# Fitting a nanobody to RB1-inducible coiled-coil protein 1

A methionine on one of the target's helices offers a flexible, oily side chain to the starting nanobody, with two arginines close by. The target is RB1-inducible coiled-coil protein 1 from a protostome, possibly a single domain of it.

Target: MLYVFLVDTGTMLTFDMNLAMESVSKLQTVISRACHISEDKQVLLISGGESLDPHARVGRYSAGTDTNPIYLFSKTTIEAATPPSPSVHHGSGKDLLTGQ

Starting nanobody: QVQLVESGGGLVQAGGSLRLSCAASGSNFRINVVGWYRQAPGKQRDFLAVIGRDGGAGYADSVKGRFTISRDNAKNTAYLQMNSLKVEDTAVYYCAASIEDDPDALYWGQGTQVTVSS

This is the structural model for those sequences.
């Protein structure tokens, strides 16, 4: 299983391991369907704070295990905590089913 | 130019083992993420296993515990050790890889036939 920890709710999400061969933008589309955070509101990090590049393969990052998951934050939660700051976001797919 | 070459396929009896290799050749490049897939006649291609550059591996549930992916970065090669083979494992096996210089591209090997007889 590919493990993604949704920090906002303390929830460990699991996905098919085949996503490790896909782009980060594809992972964002699958996440959007699973937990209803649109791709443009997702922040994906690994331990040490590195952001996942939407064009890279998910498996490039040494993360996604149950003990070292990919970390997911919602920009909506971050923006509510720091409202005056403009958001910077990497673009991705838009459609729920094919947001791909 | 990246070329991936699978080897190690063949005929094996049920319960047997095979080790597949995926060697990347070409100029100065390093394989990054490597995956193994298989396709039986008339079926969709199935994901089997993935290994990242640092050796972190993941498996499809259908092969977990029987198949092991590994890599030798000095040889720019990945391996799939297949144990406890079953007739339903009969397929063409493919490796796929990205490279560090072009992480967006995914390169595919030609495939190697694995046939498991009862």
């Amino acid at each position: 299983m590919l493990y993604v920890f949704l920090v906002d709710t303390g929830t460990m999400l699991t996905f098919d391991m085949n996503l490790a061969m896909e782009s980060v933008s594809k992972l964002q589309t699958v996440i959007s369907r699973a937990c209803h955070i649109s791709e443009d509101k997702q922040v994906l990090l690994i331990s040490g704070g590195e952001s996942l590049d939407p064009h890279a393969r998910v498996g490039r990052y040494s993360a996604g295990t149950d003990t070292n998951p990919i970390y997911l934050f919602s920009k909506t939660t971050i923006e509510a905590a720091t409202p005056p700051s403009p958001s910077v976001h990497h673009g991705s797919g838009k459609d729920l089913l094919t947001g791909q | 130019q990246v070329q991936l070459v699978e080897s190690g396929g063949g005929l094996v009896q049920a319960g047997g083992s095979l080790r597949l290799s995926c060697a990347a050749s070409g100029s100065n490049f390093r394989i990054n993420v490597v995956g193994w897939y298989r396709q039986a006649p008339g079926k969709q291609r199935d994901f089997l296993a993935v290994i990242g550059r640092d050796g972190g591996a993941g498996y499809a549930d259908s092969v977990k515990g029987r198949f092991t992916i590994s890599r030798d970065n000095a040889k720019n090669t990945a391996y799939l050790q297949m144990n406890s083979l079953k007739v339903e494992d009969t397929a063409v096996y493919y490796c796929a890889a990205s490279i560090e210089d072009d992480p967006d591209a995914l390169y595919w090997g030609q495939g190697t036939q694995v046939t498991v007889s009862s």

All structures and outcomes here are computed predictions, with nothing measured. Numbering runs sequentially along each chain, and every substitution is made in the nanobody's current lead.

## Round 1

Does changing serine 98 to tyrosine give a binder at least as good as the starting design?

Result: No, it is predicted to fall short. Ser98 in CDR3 only grazes target Arg57. The variant has no reliable pose, perhaps because the ring is too bulky here.

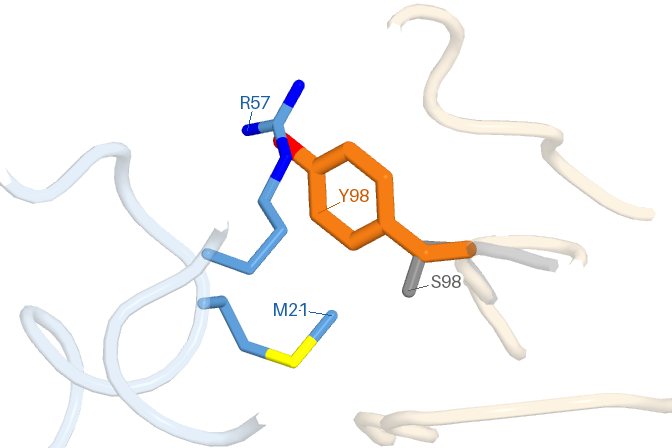
Serine 98 to tyrosine on the earlier pose near Met21 and Arg57, with the old side chain gray, the new one orange and target residues blue. In every panel, a dashed line is a polar contact in that particular model; the discussion ignores those that don't recur across predictions.

## Round 2

Would you expect glycine 52 to alanine to destabilise the complex?

Result: Yes, the complex is likely destabilised. Gly52 in CDR2 brushes target Gly59. The variant cannot be placed with confidence, and that light contact does not explain why.

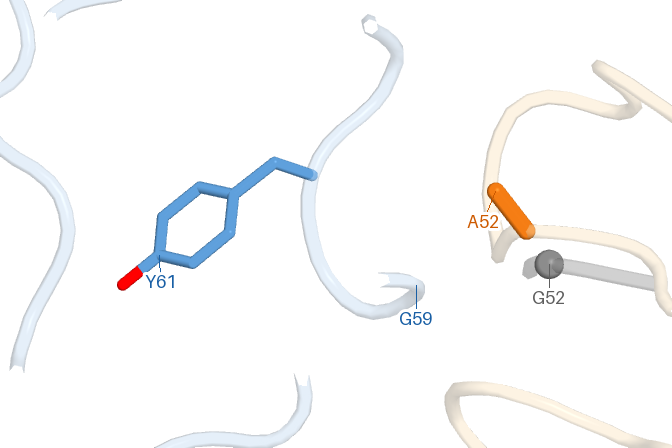
Glycine 52 to alanine near target Gly59 and Tyr61.

## Round 3

Does binding rise after valine 33 to alanine?

Result: No, predicted binding falls sharply. Val33 in CDR1 rests against target Met21, Gly59 and Arg60. Alanine gives no dependable pose, probably because it leaves that space underfilled.

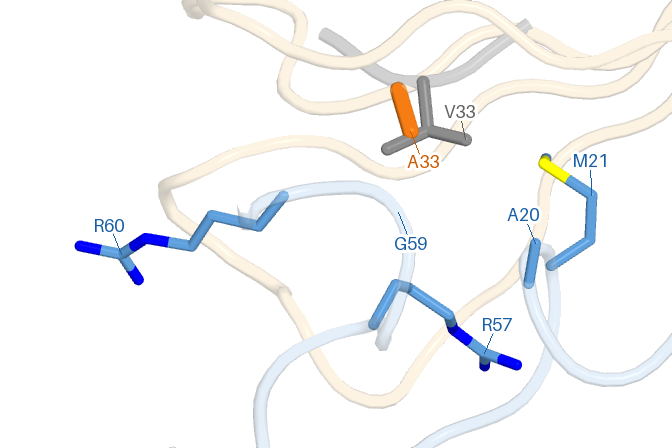
Valine 33 to alanine near target Met21, Gly59 and Arg60.

## Round 4

Statement: valine 50 to isoleucine would impair recognition of the target. True?

Result: True, predicted recognition is badly impaired. Val50 in CDR2 sits against target Met17, Ala20 and Met21. The variant's pose is uncertain, suggesting little room for an extra carbon.

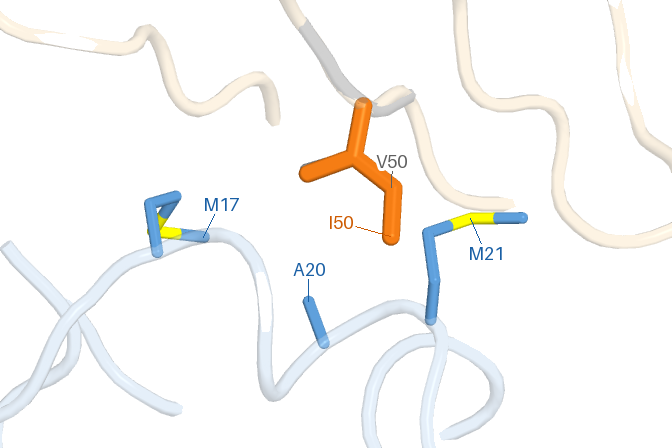
Valine 50 to isoleucine on the earlier pose near target Met17, Ala20 and Met21.

## Round 5

Does binding survive valine 33 to histidine intact?

Result: No, modelled binding weakens greatly. A larger, polar ring replaces the valine beside target Met21, and no convincing pose emerges. Taken with alanine, this suggests that both size and hydrophobicity matter here.

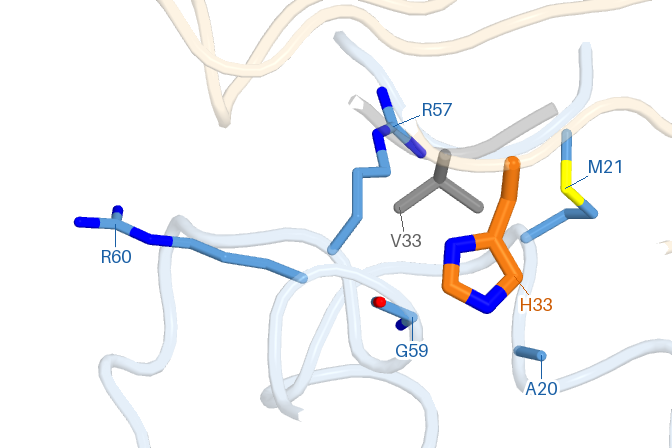
Valine 33 to histidine near target Met21, Gly59 and Arg60.

## Round 6

Does leucine 106 to glycine improve binding, or is it a liability?

Result: It is predicted to be a serious liability. Leu106 in CDR3 only skims target Met21 and Arg57, yet without it the pose becomes unreliable. Its side chain may also support the loop.

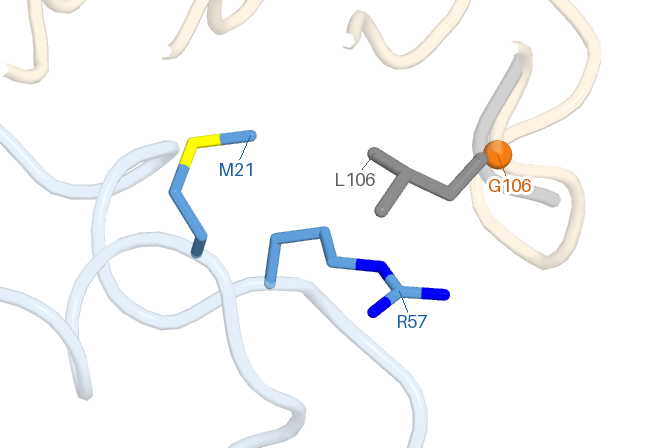
Leucine 106 to glycine on the earlier pose near target Met21 and Arg57.

## Round 7

Does glycine 58 to leucine match the current lead?

Result: Yes, and it is predicted to surpass it. Gly58 in CDR2 hardly reaches target Met17, whereas leucine lies against target Gly64, plausibly burying more nonpolar surface. Nanobody Phe47 gains target Ala20 and Val50 trades target Met17 for Gly59, while CDR1 loses some packing. Leu58 is carried forward.

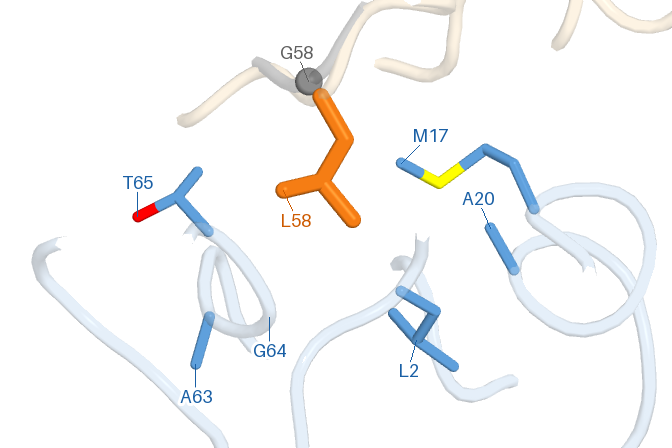
Glycine 58 to leucine on the new pose near target Met17, Gly64 and Thr65.

## Round 8

Would you expect asparagine 32 to histidine, leucine 58 to isoleucine, tyrosine 59 to aspartate and alanine 96 to aspartate together to destabilise the complex?

Result: Yes, it is likely much less stable. Leu58 meets target Gly64, while the nanobody's Asn32, Tyr59 and Ala96 graze target Arg60, Met17 and Met21, respectively. The variant has no trustworthy pose. Charges beside methionines could be costly, but no single substitution can be blamed.

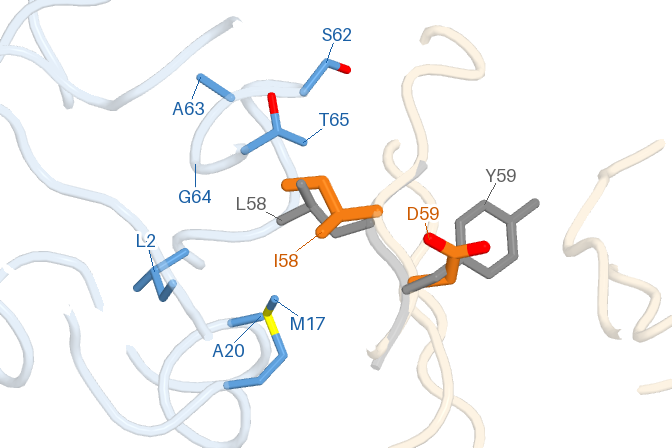
Leucine 58 to isoleucine and tyrosine 59 to aspartate on the earlier pose near target Met17 and Gly64.

## Round 9

Does binding rise after glycine 52 to phenylalanine?

Result: Yes, predicted binding rises sharply. Glycine only brushes target Gly59 and Arg60, but the ring covers Gly59, Ser62 and Ala63. The pose shifts: nanobody Val33 leaves the target's arginines for Gly59, and Tyr37 leaves target Met21. These small target residues probably suit a broad, flat ring, which offers surface that alanine could not. Phe52 is carried forward.

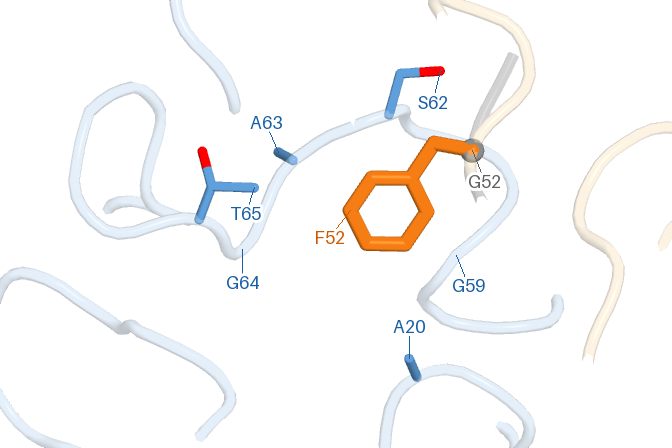
Glycine 52 to phenylalanine on the new pose near target Gly59, Ser62 and Ala63.

## Round 10

Statement: glutamate 100 to tyrosine would impair recognition. True?

Result: True, recognition is predicted to suffer. Both versions of this CDR3 residue hydrogen-bond to target Arg60 through their backbone, so the contacts do not explain the drop. Losing a negative charge near arginine may contribute.

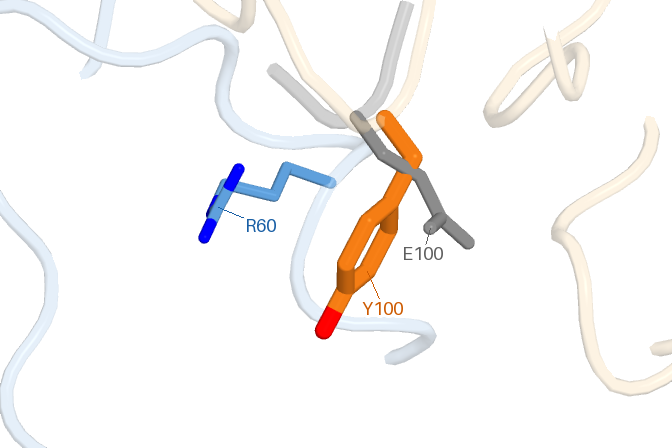
Glutamate 100 to tyrosine near target Arg60.

## Round 11

Does binding survive phenylalanine 52 to methionine intact?

Result: No, computed binding weakens greatly. Methionine keeps target Gly59 and Ala63 but exchanges Ser62 for Gly64. Nanobody Pro103 loses its backbone bond to target Arg57, and nanobody Arg53 approaches the like-charged target Arg60. A flexible chain seems a poor substitute for the rigid ring.

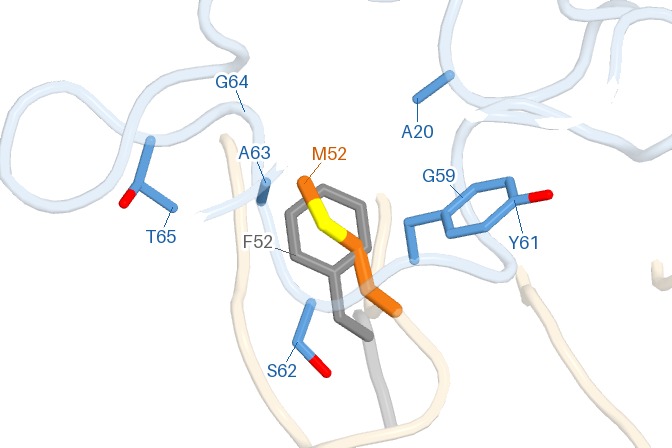
Phenylalanine 52 to methionine near target Gly59, Ser62, Ala63 and Gly64.

## Round 12

Does aspartate 102 to proline help or hinder binding?

Result: Neither; it is predicted to be roughly neutral. This CDR3 position makes no lasting target contact in either form. Nanobody Pro103 loses its backbone bond to target Arg57 while Asp104 gains a hydrogen bond there, so changes elsewhere may cancel. The current lead keeps Asp102.

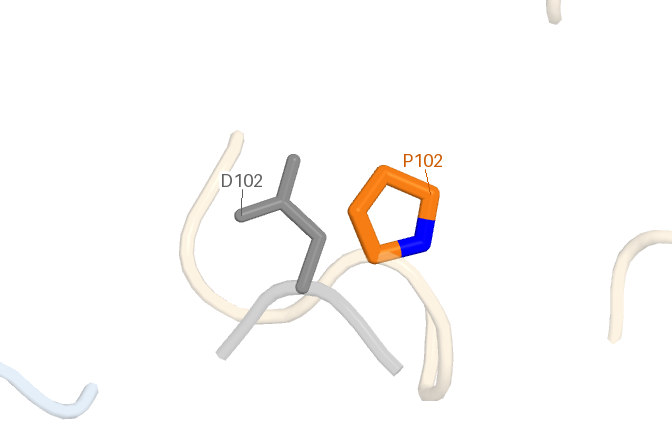
Aspartate 102 to proline, with no target residue close enough to draw.

## Round 13

Is valine 34 to tryptophan at least as good as the current lead?

Result: No, it is predicted to fall far short. Val34 in CDR1 scarcely meets target Met21, and the variant lacks a credible pose. This position usually faces the nanobody's core, which tryptophan may overcrowd.

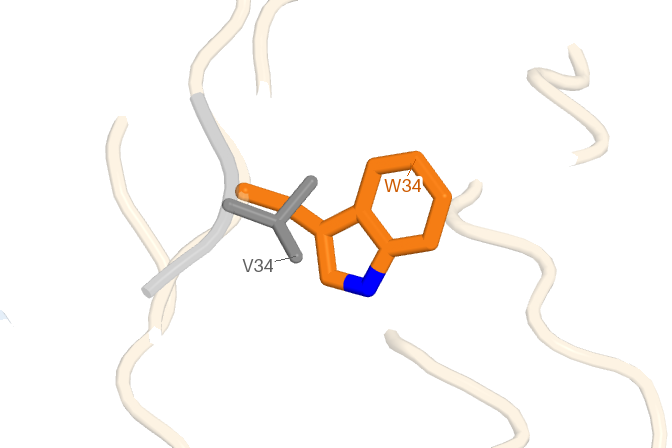
Valine 34 to tryptophan, with no target residue close enough to draw.

## Round 14

Would you expect phenylalanine 52 to leucine, alanine 57 to threonine, glutamate 100 to leucine and proline 103 to glycine together to destabilise the complex?

Result: Yes, it is likely destabilised severely. Leu52 retains only target Gly59, and Thr57 loses alanine's light touch on target Thr65. Leu100 packs against target Arg60 instead of hydrogen-bonding, and Gly103 gives up proline's contacts with target Arg57 and Arg60. Any of these could contribute.

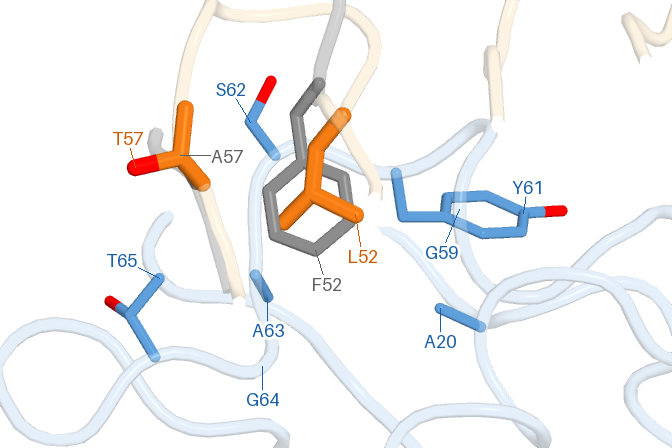
Phenylalanine 52 to leucine and alanine 57 to threonine near target Gly59, Ala63 and Thr65.

## Round 15

Does binding rise after phenylalanine 52 to leucine, leucine 58 to tryptophan, aspartate 104 to tryptophan and leucine 106 to aspartate?

Result: No, predicted binding falls steeply. Leu52 loses target Ala63, and Trp58 loses target Leu2. In CDR3, Trp104 reaches target Asp53 but drops the hydrogen bond to target Arg57, with which Asp106 forms a salt bridge. Framework Phe47 leaves target Met17 and Met21. The new charge pair apparently cannot offset the combined losses.

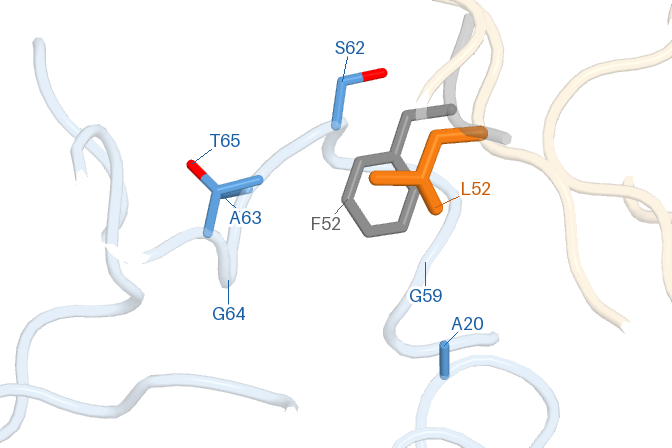
Phenylalanine 52 to leucine near target Gly59, Ser62 and Ala63.

## Round 16

Statement: leucine 106 to threonine would impair recognition. True?

Result: True, modelled recognition is severely impaired. As with glycine, removing the leucine beside target Met21 and Arg57 leaves the pose in doubt. A sizeable hydrophobic side chain seems to matter despite its light contact.

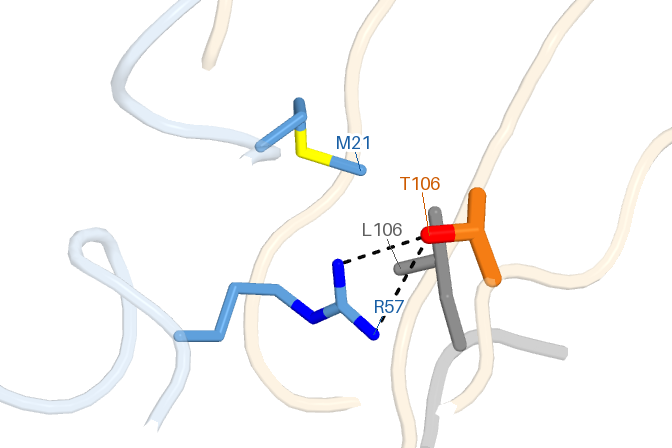
Leucine 106 to threonine on the earlier pose near target Met21 and Arg57.

## Round 17

Does binding survive aspartate 54 to asparagine, serine 98 to aspartate, glutamate 100 to tyrosine and alanine 105 to proline intact?

Result: Yes, and it is predicted to improve. Asn54 in CDR2 keeps aspartate's packing on target Ser62 and adds a hydrogen bond to its backbone. Asp98 turns serine's glancing contact with target Arg57 into a salt bridge. Tyr100 loses the bond to target Arg60, while Pro105, like alanine, only brushes target Arg57. Nanobody Leu106 settles against target Met21 and Arg57.

The new polar contacts plausibly help, but none is tested alone, and Tyr100 by itself fared worse. All four substitutions are carried forward.

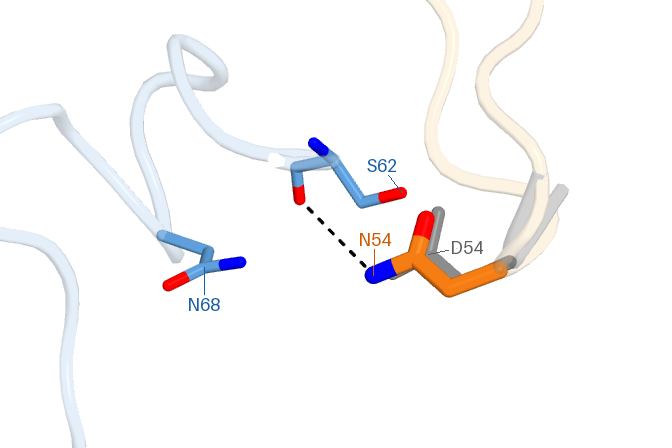
Aspartate 54 to asparagine near target Ser62 and Asn68.

## What this target wants

The round 17 design is the best overall, predicted to be far better than the start and with a confidently modelled interface. Its substitutions are Phe52, Asn54, Leu58, Asp98, Tyr100 and Pro105.

Final nanobody: QVQLVESGGGLVQAGGSLRLSCAASGSNFRINVVGWYRQAPGKQRDFLAVIFRNGGALYADSVKGRFTISRDNAKNTAYLQMNSLKVEDTAVYYCAADIYDDPDPLYWGQGTQVTVSS

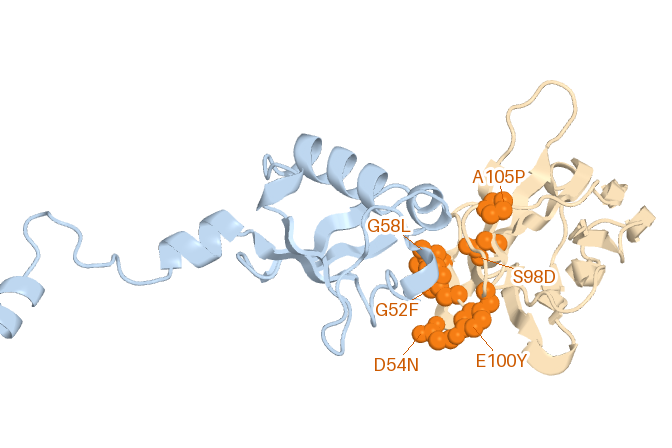
The final complex, with the target pale blue, the nanobody pale orange and side chains that differ from the start as orange spheres.

The predictions favor hydrophobic cover around target Met21, supplied by nanobody Val33, Phe47 and Leu106. They favor an aromatic ring at nanobody position 52, across target Ala20, Gly59, Ser62 and Ala63, and leucine at 58, against target Met1, Leu2, Met17 and Thr65.

With less certainty, they favor polar partners nearby: nanobody Asn54 for the backbone of target Ser62, and an acid at 98 for target Arg57, which also bonds to the backbones of nanobody Pro103 and Asp104.

They disfavor alanine or histidine at nanobody position 33, enlarging Val34 or Val50, methionine in place of Phe52, tyrosine at 98, and a small or polar replacement for Leu106.